# Side-chain chemistry at the interface with a DUF7344 protein

The site on this DUF7344 domain-containing protein mixes aromatic and aliphatic side chains with charged ones, mostly arginines. A binder must therefore cover nonpolar surface without stranding the charges beside it. All structures and binding effects described here come from computation, not experiment.

Target: MCSQLSEPRCYVLLGARRRREVLRALQDLETPVSVRRLAEAIAASEPEERDRDIIERIHLTLHHNHLPRLAAAQVVDYDSDDGTVTQAANFGTLVGVLERVNASERPWADCME

Starting minibinder, 63 residues: QFAFDEEFKEIIKEFIKFLEENGLDSLDEEQIEILYKIYRHLKEKGHDAKKVFKEIYEEAIND

Predicted starting complex, target first:
Amino acid sequence: MCSQLSEPRCYVLLGARRRREVLRALQDLETPVSVRRLAEAIAASEPEERDRDIIERIHLTLHHNHLPRLAAAQVVDYDSDDGTVTQAANFGTLVGVLERVNASERPWADCME
Amino acid sequence: QFAFDEEFKEIIKEFIKFLEENGLDSLDEEQIEILYKIYRHLKEKGHDAKKVFKEIYEEAIND
């Protein structure tokens, strides 16, 4: 496992809202899934997003930024020629870290007081 | 701890300033909340939070 996912790398990946949205969408979708279908699923979860222009923008950022970074960490397998995505060896690891982060008890609002 | 909270406030101020300088939308409350939880986990595990957050907001340009 020469590309083993370090904890600091997990947190960098989880710092981007779009990558967290990718993880959630891939948990619910049958894979392999097209990047366009993934972008549509992400857009549908955002009630104020415009339809077609937003889907295209999401698709481009997934293709150029988020999927390559997730693939380099073996979180997904991204075939850029076919435009398809599947869960890879580190997918469950990264989702597990996200769930531990979400389960944290102390909200930022308490810190502001 | 107080030190964690003050360090995180500085990190977030820099993040917001960086986003504004690059013409990007600022952070909403939900994003700040999860970034704080990430920060706390980094500190509790002994990781370099400033380095991790520098990587996070440098990537934000490509959102």
């Amino acid at each position: 496992m020469c590309s083993q996912l370090s904890e600091p790398r997990c947190y960098v990946l989880l710092g981007a809202r779009r990558r967290r949205e990718v993880l959630r969408a891939l948990q619910d979708l049958e894979t392999p899934v097209s990047v366009r279908r993934l972008a549509e699923a992400i857009a549908a979860s955002e009630p104020e997003e415009r339809d077609r222009d937003i889907i295209e923008r999401i698709h481009l950022t997934l293709h150029h930024n988020h999927l390559p970074r997730l693939a380099a960490a073996q979180v997904v397998d991204y075939d850029s020629d076919d435009g398809t995505v599947t869960q890879a060896a580190n997918f469950g690891t990264l989702v597990g870290v996200l769930e531990r982060v979400n389960a944290s008890e102390r909200p930022w609002a308490d810190c502001m007081e | 701890q107080f030190a964690f909270d003050e360090e995180f406030k500085e990190i977030i101020k820099e993040f917001i300033k960086f986003l504004e300088e690059n013409g990007l939308d600022s952070l909403d409350e939900e994003q700040i909340e999860i970034l704080y939880k990430i920060y706390r986990h980094l500190k509790e595990k002994g990781h370099d939070a400033k380095k991790v957050f520098k990587e996070i907001y440098e990537e934000a340009i490509n959102d």

Each variant is made from, and compared with, the best design so far, called the working design.

## The second helix and its neighbours

The first variant combines K to L at position 9, in helix 1, with H to L at loop position 47. The lysine rests on target W108, while the histidine hydrogen-bonds to target E7 and touches P8. Following these mutations, predicted binding is about as tight as before, and neither is kept. Binder L9 finds no steady partner, and L47 lies against target P8 and Y11, perhaps offsetting the lost hydrogen bond.

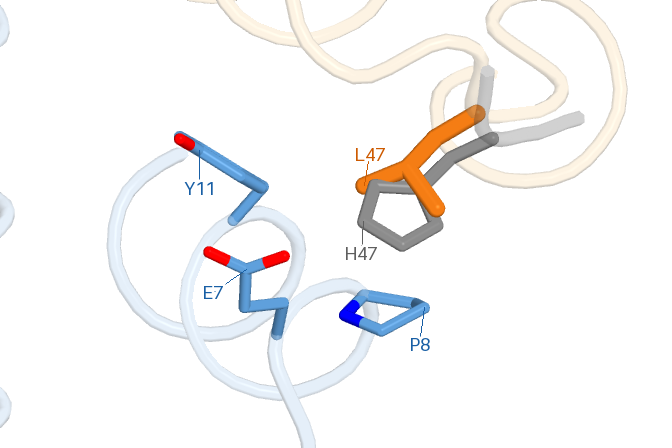
H to L at position 47 beside target E7, P8 and Y11, with the old side chain gray, the new orange and target residues blue. Each close-up shows one of several predicted models, with close polar atoms joined by dashes; the text counts only contacts that most of the models share.

Next comes I to V at position 38, in helix 2, where isoleucine meets target Y11, L14 and V101. The variant likely ranks far below the working design. No reliable binding arrangement emerges, suggesting that this hydrophobic patch needs the carbon that valine lacks.

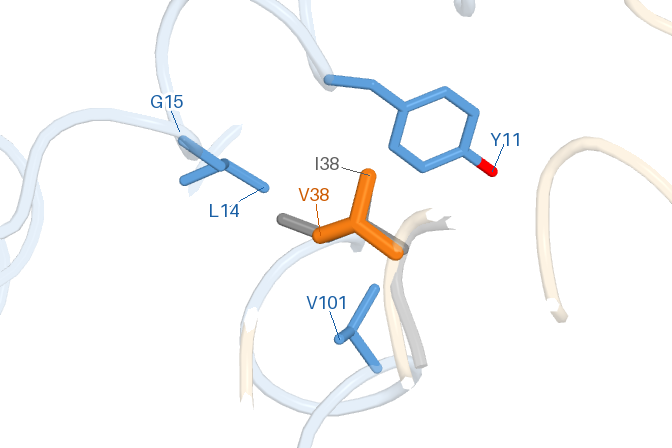
I to V at position 38, with target Y11, L14, G15 and V101.

H to D at position 41 accompanies V to I at position 52, in helix 3. The histidine touches target Y11, R100 and V101 and hydrogen-bonds to S104; the valine covers target P8, Y11 and V12. Predicted binding improves, and both mutations enter the working design. Binder D41 forms a salt bridge with target R100 and a hydrogen bond with Y11, while I52 sits on target P8 and Y11. Charge pairing is a plausible cause, though neither mutation is tested alone.

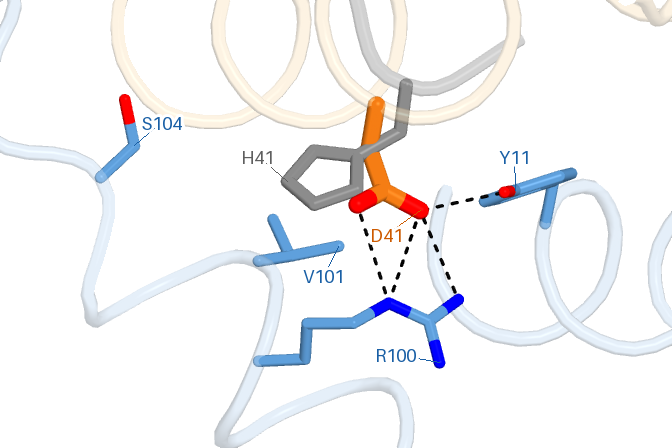
H to D at position 41, with target Y11, R100, V101 and S104.

## The edge near target R17 and R20

E to K at position 20, which has no steady contact, is paired with Q to L at position 31, which only grazes target R17 and R20. This binder is expected to bind far less tightly. The lysine stays unengaged, the leucine settles on target G15, and the binder shifts, pulling its I38 off target L14 and V101. That disrupted packing may explain the loss.

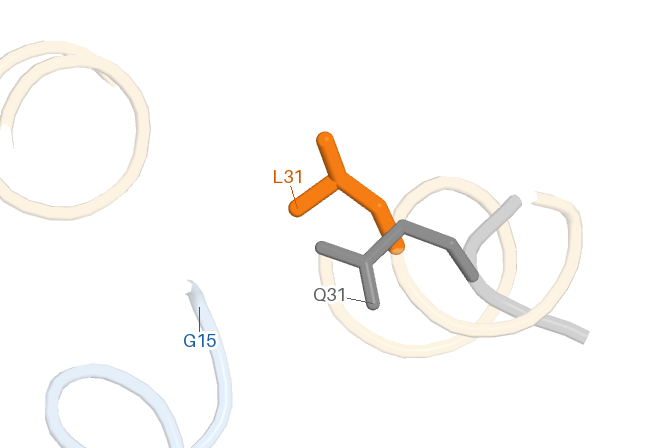
Q to L at position 31 near target G15, with the old binder laid onto the new pose.

With Q to Y at position 31 alone, replacing the same lightly engaged glutamine, the binder likely ranks far lower. The tyrosine reaches target L14 and G15 and hydrogen-bonds to the backbone of Y11. These added contacts do not explain the decline.

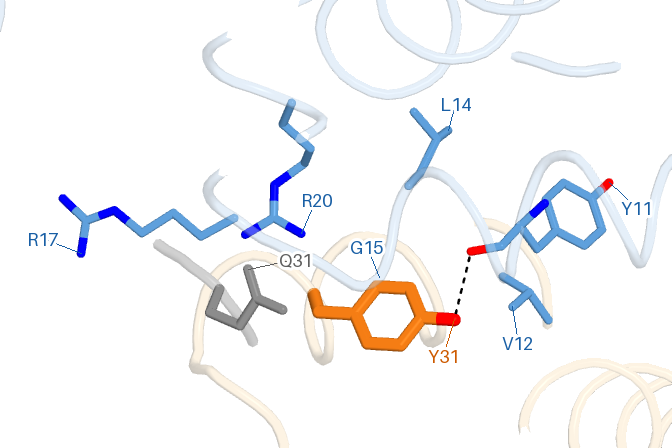
Q to Y at position 31, with target Y11, L14, G15, R17 and R20.

Q to D at position 31 replaces that glutamine again, while I to V at position 52 shortens the side chain on target P8 and Y11. Computed binding worsens sharply. Binder D31 forms salt bridges with target R17 and R20, but V52 retains only target P8. Thinner packing around Y11 may contribute, although the aspartate could also be costly.

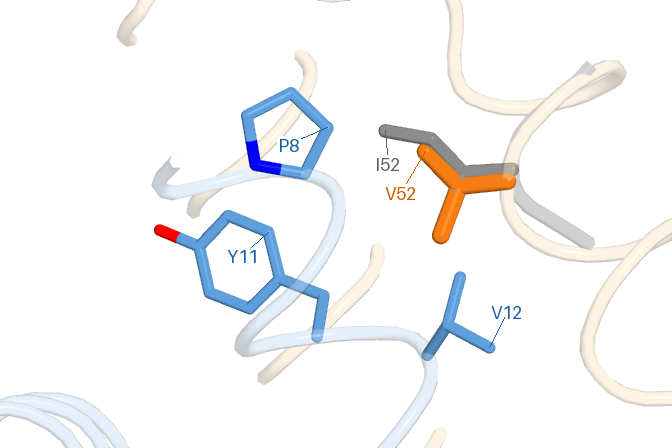
I to V at position 52, with target P8, Y11 and V12.

## The flanks of the central patch

F to H at position 2 changes a residue without steady contacts, and K to R at position 9 changes one resting on target W108. Predicted affinity is essentially unchanged, and the working design stands. Neither new residue engages the target steadily, so the lysine's contact appears dispensable.

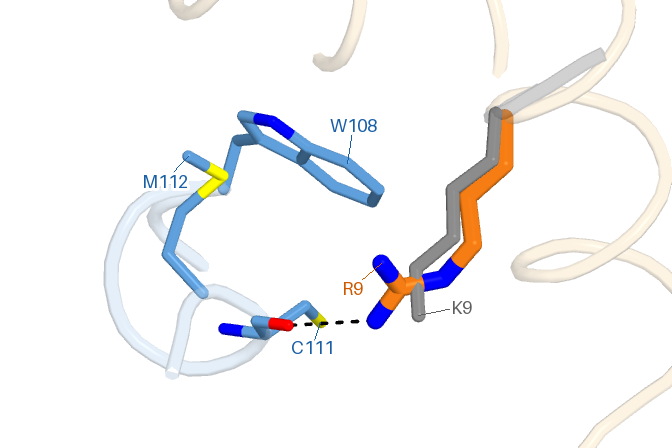
K to R at position 9, with target W108, C111 and M112.

In helix 2, K to L at position 37 comes with K to R at position 45. The first lysine touches target V101 and S104; the second lies against the like-charged target R100. The variant likely ranks above the working design, and both mutations are carried forward. Binder L37 contacts target E105, and R45 forms a salt bridge with target E7 while remaining beside R100. That bridge, or removing a positive charge near target arginines, could account for the gain.

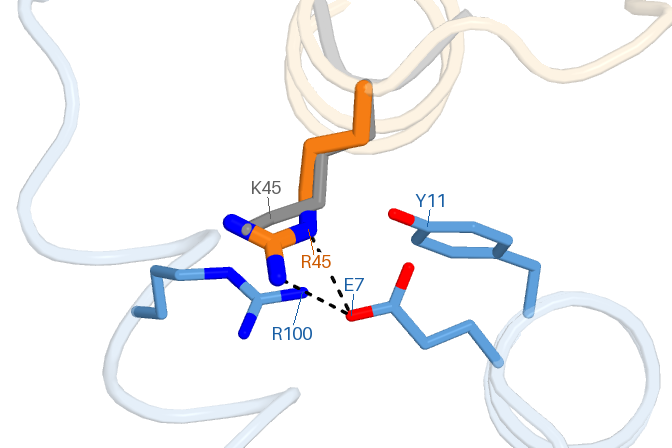
K to R at position 45, with target E7, Y11 and R100.

E to D at position 33, currently without a steady partner, joins I to A at position 38, which covers target Y11 and L14. Predicted binding falls steeply. The binder shifts, its D33 engaging target R106 and W108 while A38 keeps only target Y11. As with valine, an underfilled hydrophobic patch is a likely cause, though the aspartate may share responsibility.

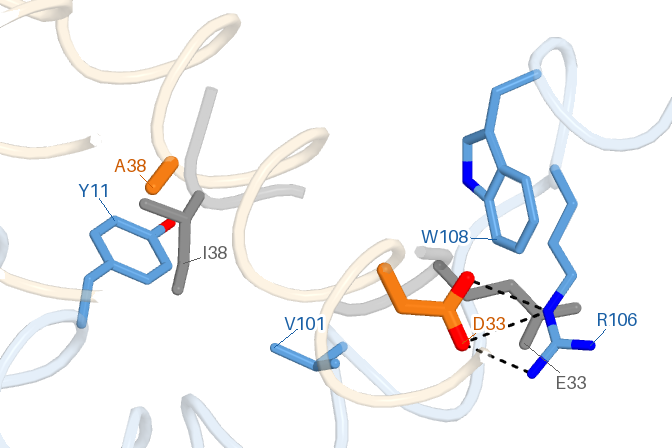
E to D at position 33 and I to A at position 38, with target Y11, V101, R106 and W108 and the old binder laid onto the new pose.

Following I to K at position 52, on target P8 and Y11, the binder is expected to bind much more weakly. It has no dependable modelled placement, probably because a charge is poorly accommodated on this nonpolar surface.

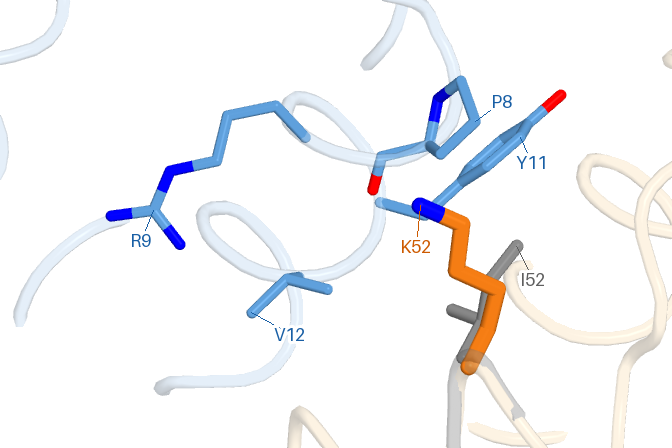
I to K at position 52, laid onto the earlier design's pose, with target P8, R9, Y11 and V12.

Q to D at position 31, now touching target R17, returns alongside R to N at position 45, which bridges to target E7. The variant likely ranks lower. The aspartate pairs with target R20, but the asparagine barely reaches its neighbours, and binder E30 loses its bridge to target R17. The lost ion pairs may outweigh the new one.

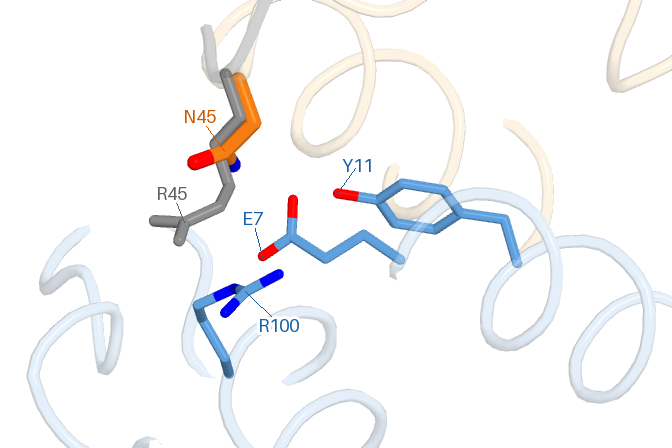
R to N at position 45, with target E7, Y11 and R100.

## Around the target's C-terminal segment

E to A at position 33 removes a side chain with no steady contact in the working design. Computed binding deteriorates greatly, and no credible pose remains. The contacts offer no explanation, although an acid may help by complementing nearby target R106.

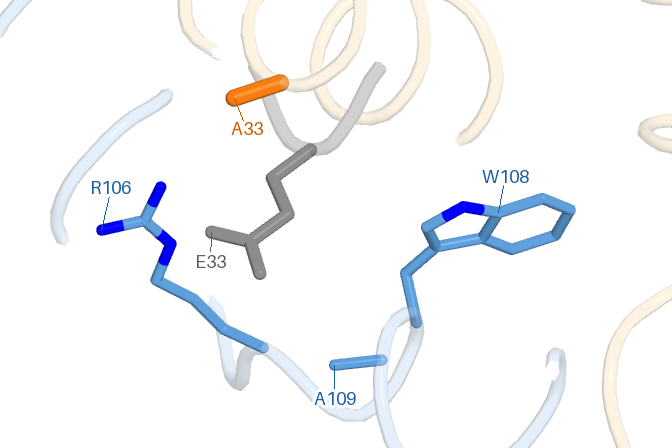
E to A at position 33, laid onto the earlier design's pose, with target R106, W108 and A109.

Q to S at position 1 alters the binder's unengaged N-terminus. Tighter binding is predicted, and this becomes the working design. The serine merely brushes target C111, but binder F2 now rests on target P107, and binder F4 and E33 on target W108. The benefit therefore seems indirect, perhaps through a better-seated terminus.

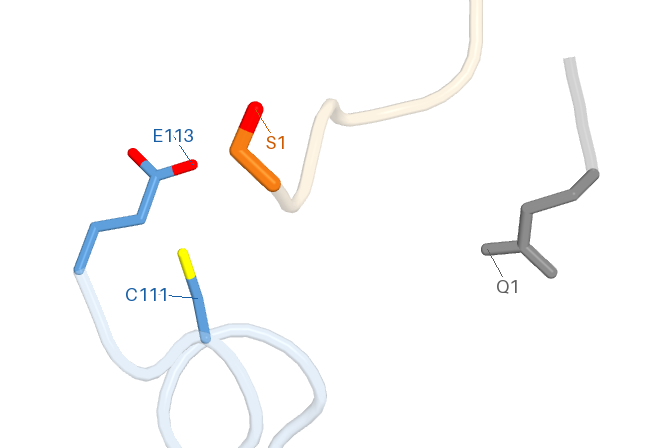
Q to S at position 1 near target C111 and E113, with the old binder laid onto the new pose.

D to W at loop position 28 replaces a salt-bridge partner of target R17, while L to Y at position 37 enlarges a residue now against target R106 and W108. The binder likely ranks far below the working design. The tryptophan finds no steady partner; the tyrosine touches target V101, E105 and W108; and binder R40 loses its hydrogen bonds to target S104 and E105. Either polar loss could matter.

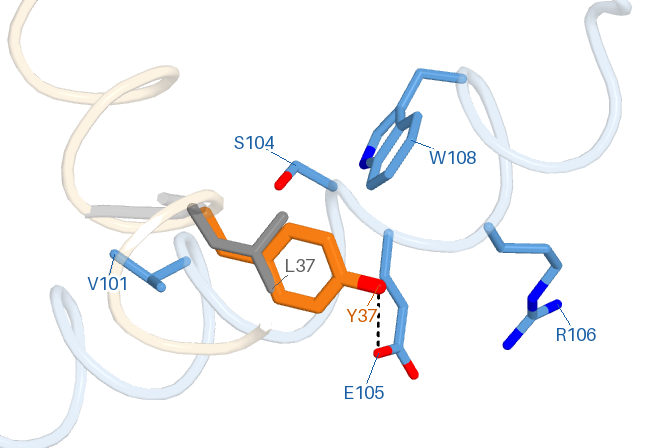
L to Y at position 37, with target V101, S104, E105, R106 and W108.

## Packing along helices 2 and 3

D to I at position 41 replaces the acid engaging target Y11 and R100, and I to V at position 56 trims a contact with target V12 and G15. Predicted binding worsens greatly, leaving no trustworthy pose. Isoleucine cannot reproduce the aspartate's polar bonds, but reduced packing at position 56 may also contribute.

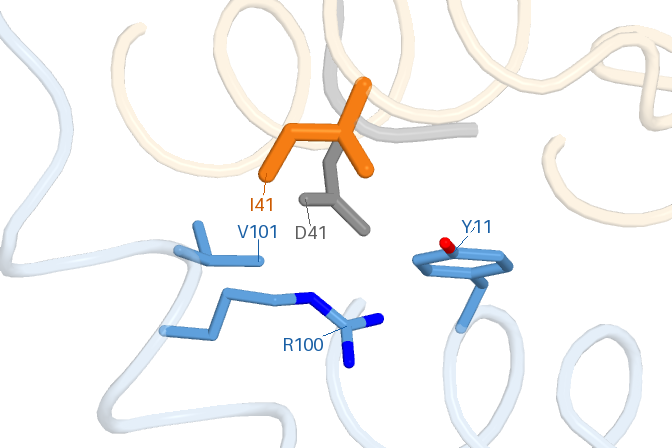
D to I at position 41, laid onto the earlier design's pose, with target Y11, R100 and V101.

Following Y to I at position 36, where the ring lies on target P107 and W108, much weaker binding is expected. The isoleucine retains only W108, which binder F2 and F4 no longer touch. The tyrosine plausibly organizes this aromatic cluster.

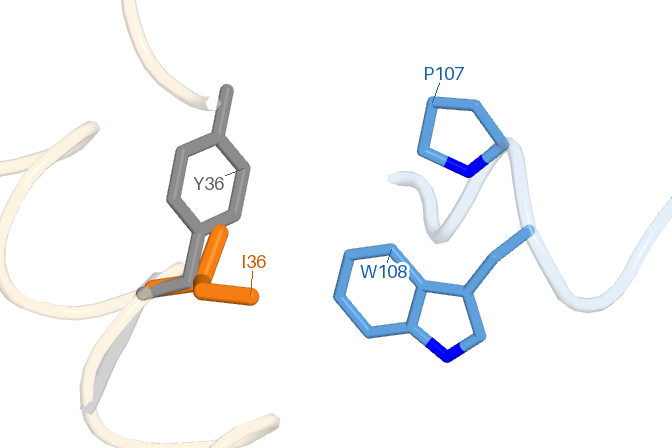
Y to I at position 36, with target P107 and W108.

## What the target wants

The best design is the one that introduced serine at position 1, and it is predicted to bind far better than the start. It also carries L37, D41, R45 and I52.

Final design: SFAFDEEFKEIIKEFIKFLEENGLDSLDEEQIEILYLIYRDLKERGHDAKKIFKEIYEEAIND

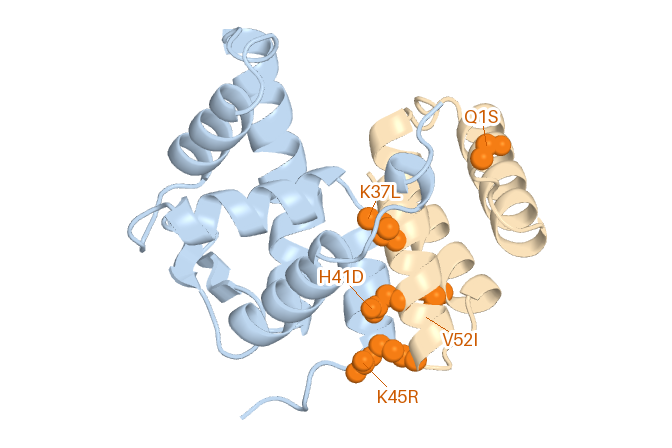
The final complex, with the target pale blue, the binder pale orange and side chains differing from the start as orange spheres.

The predictions favor two well-filled nonpolar patches. Binder I38, I52 and I56 cover the surface around target Y11 and V12, while binder Y36, L37, F2 and F4 gather around target W108, helped by serine at position 1. Around these, they favor complementary charges: binder D41 against target R100, binder R45 against target E7, and binder D28 and E30 against target R17.

They disfavor shortening binder I38, placing a charge at position 52 and replacing the ring at position 36. Binder Q31 and E33 are also best retained despite their sparse contacts, since every variant altering either has weaker predicted binding, even when it adds new interactions.